# A minibinder against the ascorbate-specific PTS system EIIA component

The target is the ascorbate-specific PTS system EIIA component from Gammaproteobacteria.

Target sequence: MINEIISRKNINLQVDAADWREAMCAAGKLLVAGGYTTQAYTDEMITAVETLGPYIVVAPGIALAHSRPALSVLKTGISLATLAKPVNFGSEENDPVSIVFGLCATDSNSHIEIISQLVNFLDEENSAPFLQHCQSVEDVYQAINNVNQGA

Starting binder sequence: MNVEELKKILRKLKFIANAAYTEDGYKVMEKADEAIKKYPDDEEKLKKIAKEIVEELYKVYGKPSRELDKLKKKLQ

Predicted complex (target, then binder):
Amino acid sequence: MINEIISRKNINLQVDAADWREAMCAAGKLLVAGGYTTQAYTDEMITAVETLGPYIVVAPGIALAHSRPALSVLKTGISLATLAKPVNFGSEENDPVSIVFGLCATDSNSHIEIISQLVNFLDEENSAPFLQHCQSVEDVYQAINNVNQGA
Amino acid sequence: MNVEELKKILRKLKFIANAAYTEDGYKVMEKADEAIKKYPDDEEKLKKIAKEIVEELYKVYGKPSRELDKLKKKLQ
């Protein structure tokens, strides 16, 4: 039961990031500023990439930055940082990345639900090119939050 | 259910599996991805694999999930 998938405050477009760590920080800062997580969650996400590799790069150009539900997560939500210049995370098939979502959830059920809702948007044919080029937070906000869910 | 709907479900399952943040979740993610590549027009194979992946994801997450229940119902 989510009245919006992503808050306007959780969207930052065309961010300058020198590398994947800065890109992860950009998505994580939005979650911290919005009261979704403490800084520890951002550190946990970066550590997970260092430990498990760039499995969070799930499609060409797209990373879903996340970690396990933990005490560092205060409420369930999504952030989005798009990058002015794509960066490499080390994924042979999906690099370079220009679209970084930050995902956090207080429990597994809400975690799976927000991912499912986000995928409904990403699965639309033009969603990735739109995110890569869009410079309007309002346009991105409307596009993501107006994705319809068939019963 | 047609092939396009099954692929949409498999892509959703791929992302859900990725988000578990475990080795087992990543293996399930790869299984979903490979199914789409290997059987792009095979409804029966895609449906069978999607059903298997839903069951594997219950184990990966270790808890009930309303979203997985919805997907399982669609795959019946």

All structures and binding outcomes here are computational estimates, and none has been measured.

## Trial 1: Y26F and P64G

The binder mutations Y26F and P64G leave predicted binding about unchanged, so the starting design remains the baseline, the best design so far. Binder Y26, in helix 2, rests against target L52 and Y55. Phenylalanine keeps both contacts, which suggests that they do not need the tyrosine hydroxyl. In a binder loop, P64 only grazes target N109, and the more flexible glycine has no lasting contact.

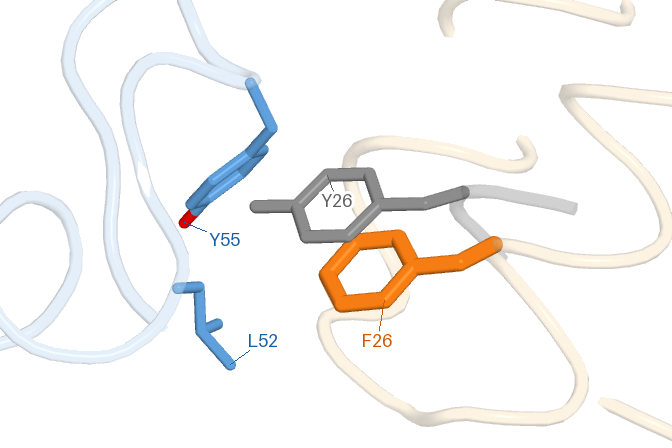
Y26F beside target L52 and Y55, with the old side chain in gray, the new one in orange and target residues in blue. Here and below, any dashes link polar atoms that lie close in one sampled model; only those that persist from model to model count as bonds in the text.

## Trial 2: A20S

A20S has little effect on predicted binding and is not kept. Neither alanine nor serine at this helix 1 position holds a contact with the target, so the added hydroxyl has no evident partner there. Elsewhere, binder Y21 loses its packing against target H66, binder Y61 leaves target S108, and binder D33 approaches the similarly charged target E93.

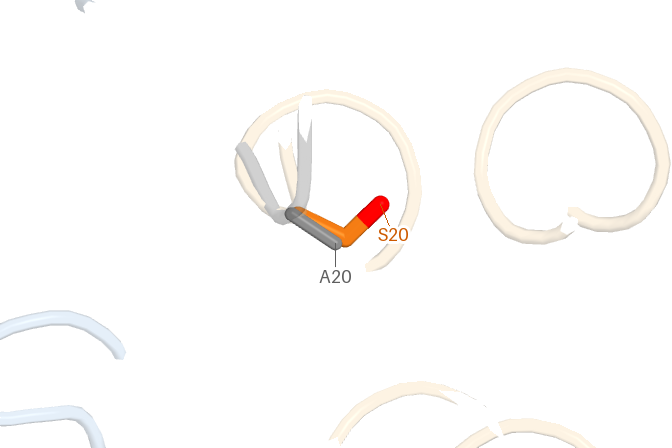
A20S on the binder, with no target residue near enough to be drawn.

## Trial 3: K12R, N18L and Y26D

Together, K12R, N18L and Y26D are predicted to weaken binding greatly, and the baseline stays. In the starting binder, K12 of helix 1 hydrogen-bonds to target S116 and N120 while lying against S116 and V119. Binder N18, further along that helix, hydrogen-bonds to the backbone of target Y55.

The mutant cannot be placed reliably on the target, so it offers no new contacts to compare. Leucine cannot form a side-chain hydrogen bond, aspartate puts a charge where a ring met target L52 and Y55, and arginine changes the reach of position 12. Any of these could contribute.

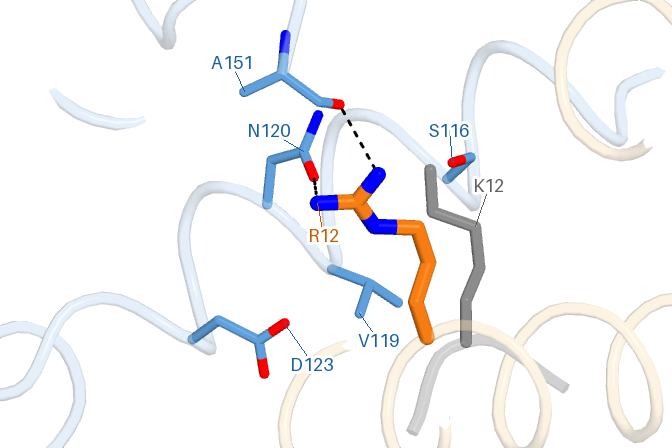
K12R with nearby target residues, including S116, V119, N120 and D123.

## Trial 4: K12N and F15M

The pair K12N and F15M is predicted to weaken binding and is dropped. Binder N12 still touches target V119 and finds a hydrogen bond to D123, but the bonds to S116 and N120 are gone. Also in helix 1, binder M15 keeps phenylalanine's contacts with target V58 and V119 while losing L122.

The salt bridge from binder R11 to target D123 disappears too, as does the packing of binder I16 against target I112. Disruption of the polar contacts around position 12 is a plausible cause, although the two mutations are not separated.

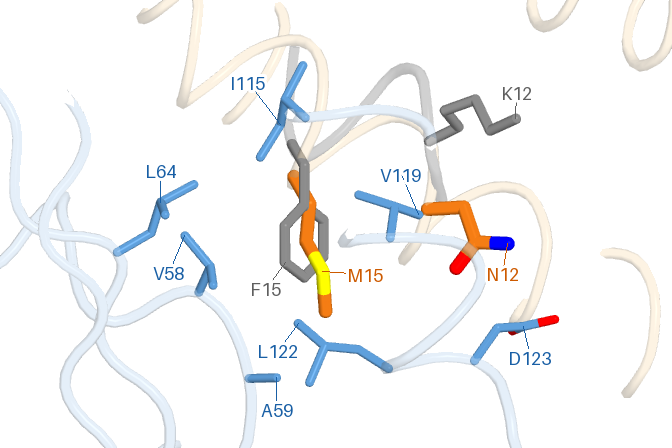
F15M and K12N among target residues including V58, V119, L122 and D123.

## Trial 5: K8H, N18F and Y21L

With K8H, N18F and Y21L, predicted binding stays about level, and the baseline is unchanged. In helix 1, binder K8 simply lies against target D123, whereas H8 hydrogen-bonds to N120 and D123. Binder F18 spreads over target Y55, I56, V58, L64 and H66 but gives up the hydrogen bond to the Y55 backbone. In the following loop, binder L21 trades target A48 for Y55 and adds a backbone hydrogen bond to R68.

Binder A19, meanwhile, loses its backbone bond to target H111. The gains and losses may cancel, and broader contact does not by itself improve the prediction.

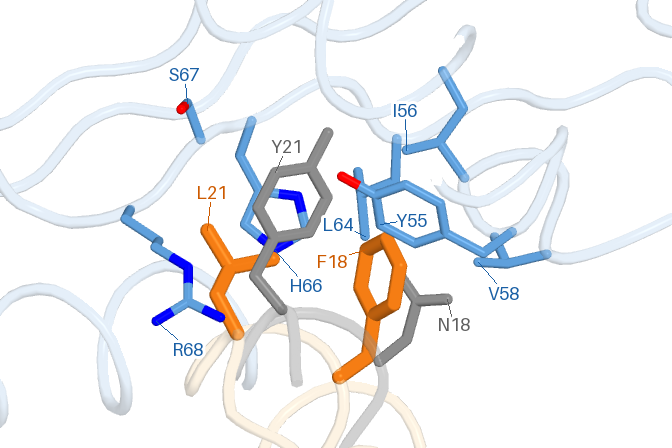
Y21L and N18F with target Y55, I56, V58, L64, H66, S67 and R68.

## Trial 6: Y21M and T22S

Y21M and T22S are predicted neither to strengthen nor to weaken binding appreciably, and they are not carried forward. Like tyrosine, binder M21 lies along target H66, S67 and R68, though it loses A48 and gains a backbone hydrogen bond to R68. Its loop neighbor S22 brushes target R68, where threonine had no stable contact. Possibly offsetting this, binder N18 loses its contacts with target V58 and H66, and the salt bridge from binder K37 to target E93 opens.

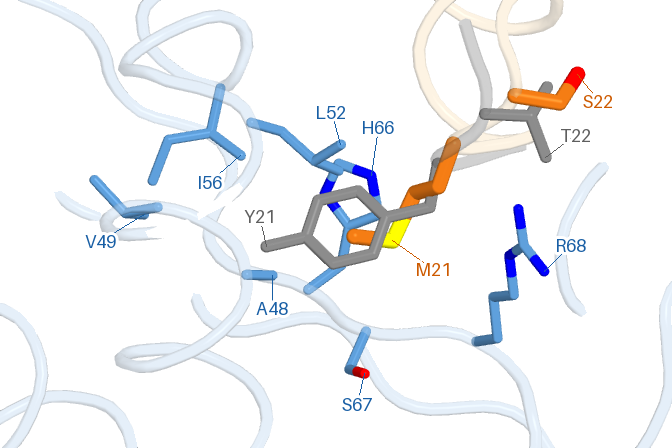
Y21M and T22S near target residues including A48, H66, S67 and R68.

## Trial 7: F15V

F15V alone makes no clear difference to predicted binding, so the starting design is still the baseline. The ring of binder F15 meets a hydrophobic patch formed by target V58, V119 and L122. Valine keeps V58 and V119 and touches I115 in place of L122, while binder N18 loses its backbone hydrogen bond to target H66. The patch appears to accept a much smaller nonpolar side chain.

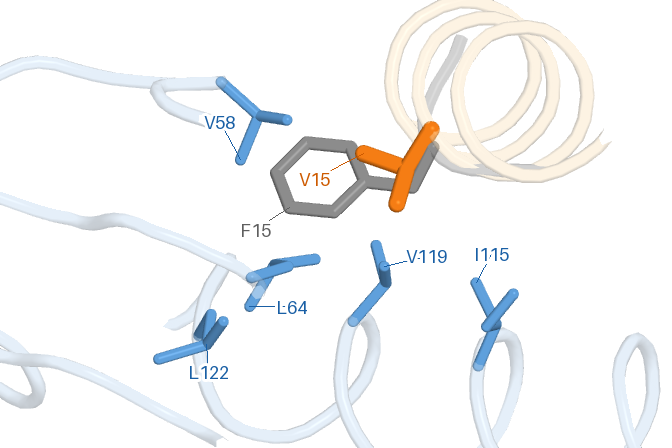
F15V facing target V58, L64, I115, V119 and L122.

## Trial 8: A19G, Y21V and I49T

The combination of A19G, Y21V and I49T is predicted to strengthen binding, and all three enter the baseline. Binder G19, in helix 1, keeps the backbone hydrogen bond to target H111 but loses alanine's packing against I115. Binder V21 retains target S67 and R68 and gives up A48 and H66. Position 49, in binder helix 3, has no persistent target contact before or after.

The contacts do not explain the gain, since they mostly shrink. Smaller side chains might let the end of helix 1 settle more comfortably, but no single mutation can be credited.

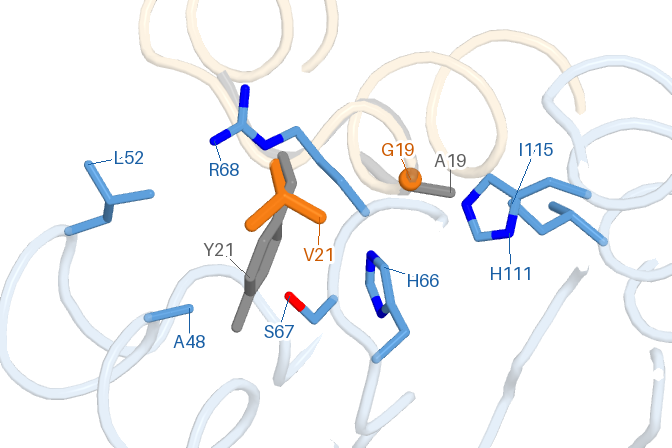
Y21V and A19G with target residues including H66, S67, R68, H111 and I115.

## Trial 9: S65F and L71I

A large weakening of binding is predicted for S65F with L71I, and both are discarded. Binder S65 sits in a loop and only skims target N109 and I112. Phenylalanine there presses against target I112, I115 and S116. Position 71, in binder helix 4, makes no sustained contact with either side chain.

The binder also shifts on the target. Its K12 leaves target S116 and forms a salt bridge with D123, which binder R11 loses. One reading is that the bulky ring makes room for itself by displacing helix 1, though a contribution from L71I cannot be excluded.

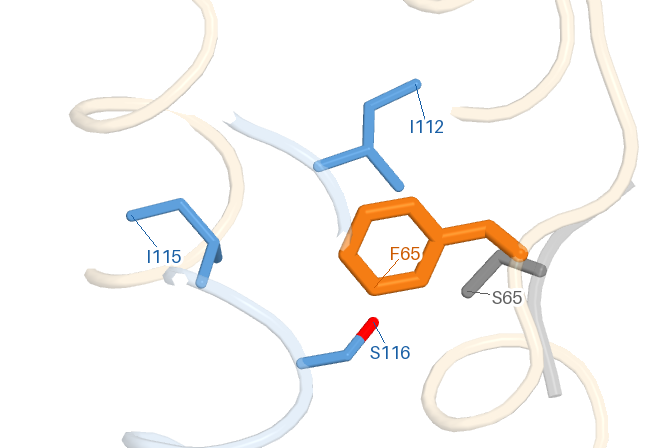
S65F with target I112, I115 and S116, the old binder laid onto the new pose.

## Trial 10: Y26F and P64G

On the current baseline, Y26F and P64G are predicted to strengthen binding, and both are kept. The local picture repeats trial 1: binder F26 holds target L52 and Y55, and G64 gives up proline's faint touch on target N109. Binder M29 also stops packing against target Y55.

These contacts do not account for the improvement. The same pair is neutral on the starting design, so its effect seems to depend on the mutations adopted in trial 8.

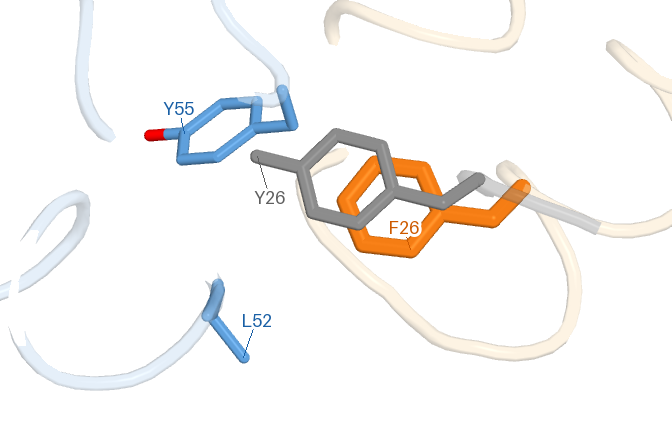
Y26F against target L52 and Y55.

## Trial 11: V21Q and E67H

V21Q and E67H are predicted to weaken binding sharply, so the baseline holds. In this baseline, binder V21 packs against target Y55 and R68 and hydrogen-bonds to R68 through its own backbone. Glutamine lies against target H66 and S67 instead and bonds to the backbone of R68.

In helix 4, binder H67 keeps glutamate's packing with target I112 and S116 and its hydrogen bond to S116, but neighboring binder R66 loses a backbone bond to target N109. The cost could come from the altered packing at 21, the lost negative charge at 67, or both.

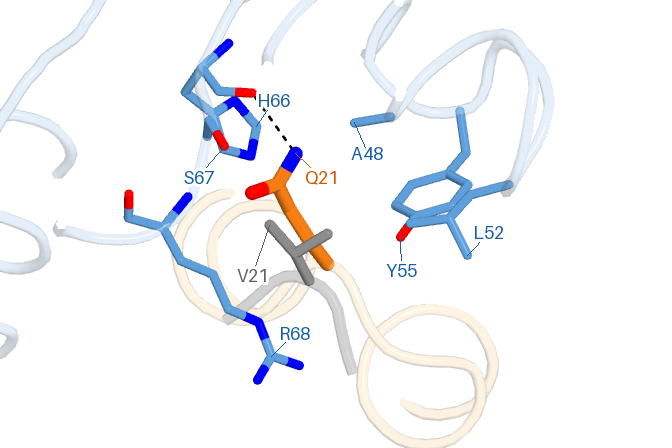
V21Q among target residues including Y55, H66, S67 and R68.

## Trial 12: N18I

Predicted binding is essentially the same with N18I, which is not adopted. Binder N18 hydrogen-bonds to the backbone of target Y55, and isoleucine replaces that bond with nonpolar contact against Y55 and V58. The exchange appears roughly even, in keeping with the neutral result of the set containing N18F in trial 5.

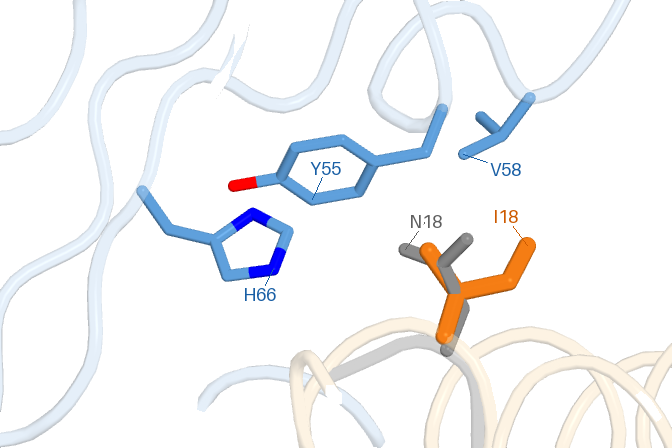
N18I next to target Y55, V58 and H66.

## Trial 13: F15V

F15V is now predicted to strengthen binding, and it joins the baseline. Before the mutation, binder F15 contacts target V58, L64 and V119. Valine contacts I115 and V119, which lie one turn apart on a target helix.

A compact side chain may let binder helix 1 fit better against that helix. Since F15V is neutral in trial 7, any such advantage seems to rely on the mutations adopted in between. A neutral mutation can be worth retesting after its surroundings change.

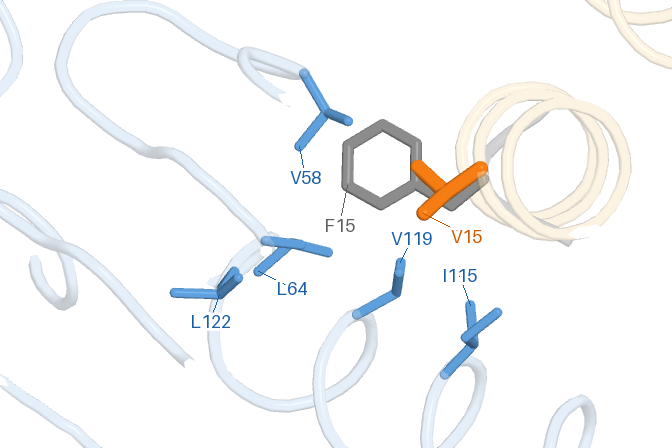
F15V with target V58, L64, I115, V119 and L122 around it.

## Trial 14: V21M, T22S and R66K

For V21M, T22S and R66K, the prediction is much weaker binding, and none is kept. Binder M21 preserves the backbone hydrogen bond to target R68 but moves from Y55 to H66 and S67. Binder S22 loses a marginal contact with target R68, and binder F26 comes away from target L52.

In helix 4, binder R66 forms a salt bridge with target E113 and a backbone hydrogen bond to N109, whereas lysine hardly reaches E113. Keeping the charge does not necessarily keep the interaction. Because M21 and S22 are tolerated in trial 6, R66K is a reasonable suspect, but that comparison uses a different baseline.

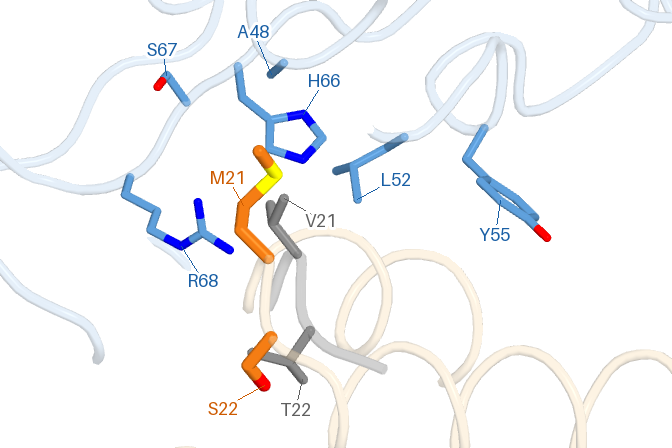
V21M and T22S beside target residues including L52, Y55, H66, S67 and R68.

## Trial 15: K8Y, R11G and Y61V

K8Y, R11G and Y61V together are predicted to weaken binding severely, leaving the baseline in place. Beforehand, binder K8 lightly touches target D123 and E124, binder R11 forms a salt bridge with D123, and binder Y61 in helix 3 rests on target I112.

No dependable bound arrangement emerges for the mutant. Glycine removes the salt-bridging side chain and may destabilize helix 1, while valine may be too short to reach target I112. The share of each mutation remains unresolved.

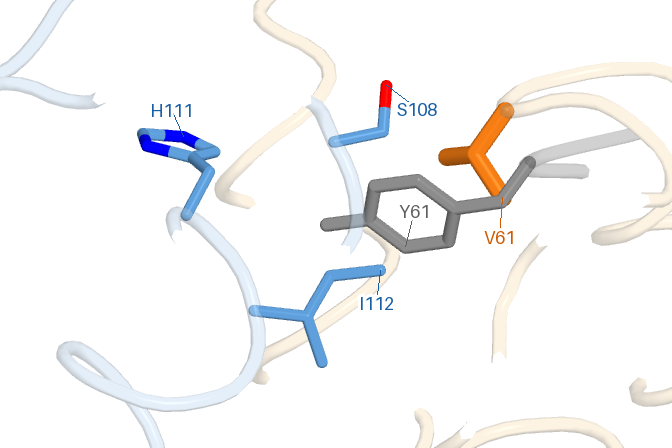
Y61V with target S108, H111 and I112.

## Trial 16: K8N

K8N by itself is predicted to weaken binding and is set aside. Binder K8 has only glancing contact with target D123 and E124, and asparagine retains just a faint touch on D123. So small a contact change explains little. Both target residues are acidic, however, so lysine may supply attraction without a fixed salt bridge. Asparagine is also less favorable in a helix. The histidine tolerated in trial 5 makes hydrogen bonds of its own, which might compensate for the lost charge.

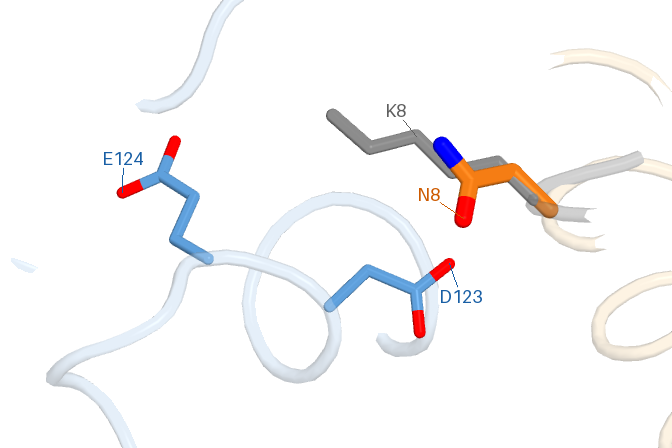
K8N near target D123 and E124.

## Trial 17: K12S

With K12S, binding is predicted to weaken, and lysine stays. Binder K12 lays its long side chain against target S116 and V119 and hydrogen-bonds to S116 and N120. Serine scarcely reaches S116 and V119 and makes neither bond. This trial isolates position 12 and suggests that a polar group is not enough without the length to deliver it.

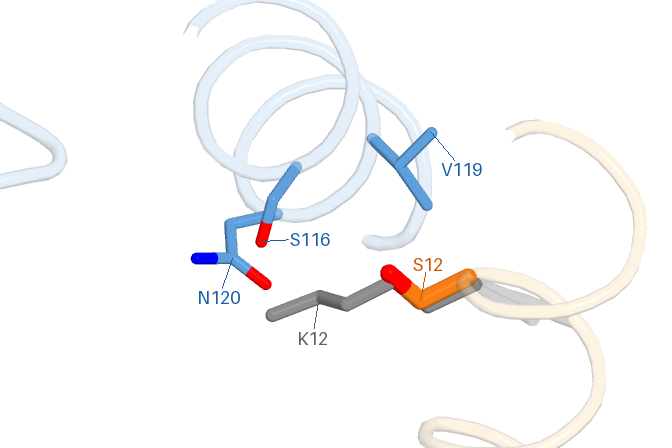
K12S opposite target S116, V119 and N120.

## Trial 18: S65A

S65A leaves predicted binding about where it is, and the baseline keeps serine. Both side chains make only slight contact with target N109 and I112, so the hydroxyl seems dispensable. Taken with the shifted binder in trial 9, this suggests that the loop position suits small residues.

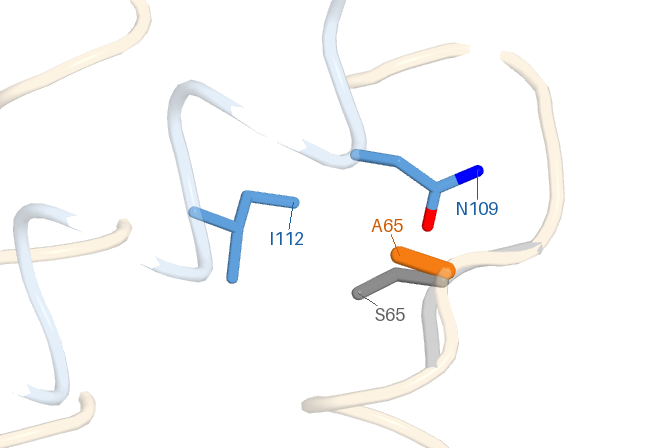
S65A beside target N109 and I112.

## Trial 19: K12L and F26I

K12L with F26I is predicted to weaken binding substantially, and the pair is rejected. Binder L12 still packs against target S116 and V119 but cannot make lysine's hydrogen bonds. Binder I26 still meets target L52 and Y55, although binder V21 loses Y55.

New contacts from binder K14 to the target V58 backbone, and from binder N18 to target Y55 and V58, do not make up the difference. The missing bonds to target S116 and N120 fit the losses seen with asparagine and serine at 12, but removing the ring at 26 may matter as well.

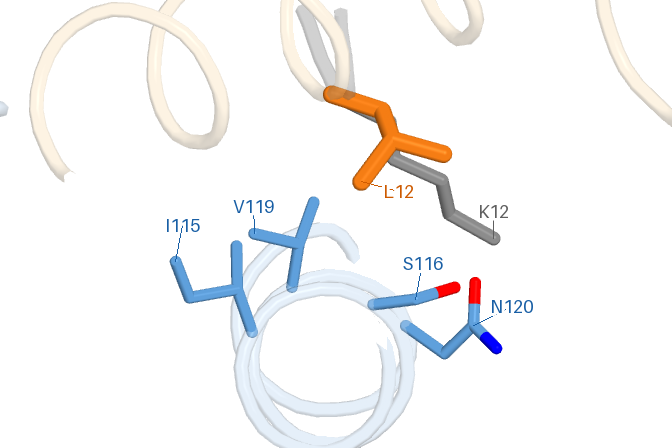
K12L with target I115, S116, V119 and N120.

## The final design

The best design is the baseline reached in trial 13, carrying F15V, A19G, Y21V, Y26F, I49T and P64G. It is predicted to bind far more strongly than the starting design, and its interface is modelled with confidence.

Final binder sequence: MNVEELKKILRKLKVIANGAVTEDGFKVMEKADEAIKKYPDDEEKLKKTAKEIVEELYKVYGKGSRELDKLKKKLQ

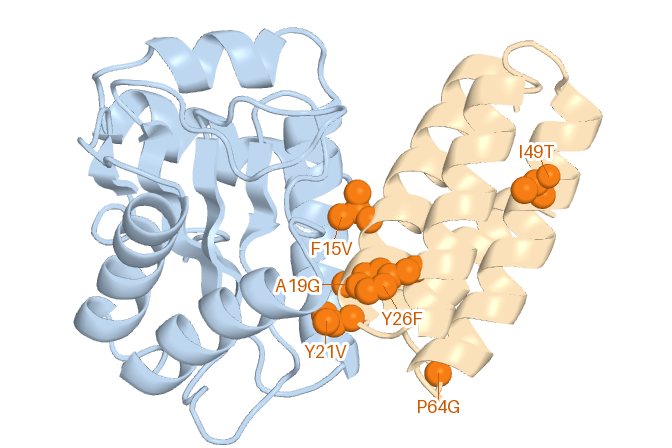
The whole final complex, with the target in pale blue, the binder in pale orange and side chains that differ from the start as orange spheres.

## What this target wants from a binder

The predictions favor a mix of polar and nonpolar contacts along the helical stretch of the target from N109 to D123. Binder K12 has the clearest support, as it reaches target S116 and N120 and every design that replaces it fares worse. Binder R11 and R66 pair with target D123 and E113, and binder E67 hydrogen-bonds to S116, although these three are only changed alongside other mutations. At binder position 8, lysine is preferred to asparagine. Away from this stretch, binder K37 forms a salt bridge with target E93.

For packing, the predictions favor a compact valine at binder position 15 against target I115 and V119, with binder I16 and Y61 covering target I112. Binder V21 and F26 provide nonpolar contact around target Y55, while the backbones of binder G19 and V21 bond to target H111 and R68, respectively. The benefits at 19, 21 and 26 are seen only in combinations. Binder position 18 accepts either asparagine or a hydrophobic residue, and position 65 accepts serine or alanine.

The predictions disfavor short or purely nonpolar side chains at binder position 12, as well as combinations that put bulk at 65, place an acid at 26, or break the salt bridges of R11 or R66. Overall, they favor modest side chains that preserve the polar contacts over larger ones that simply touch more of the target.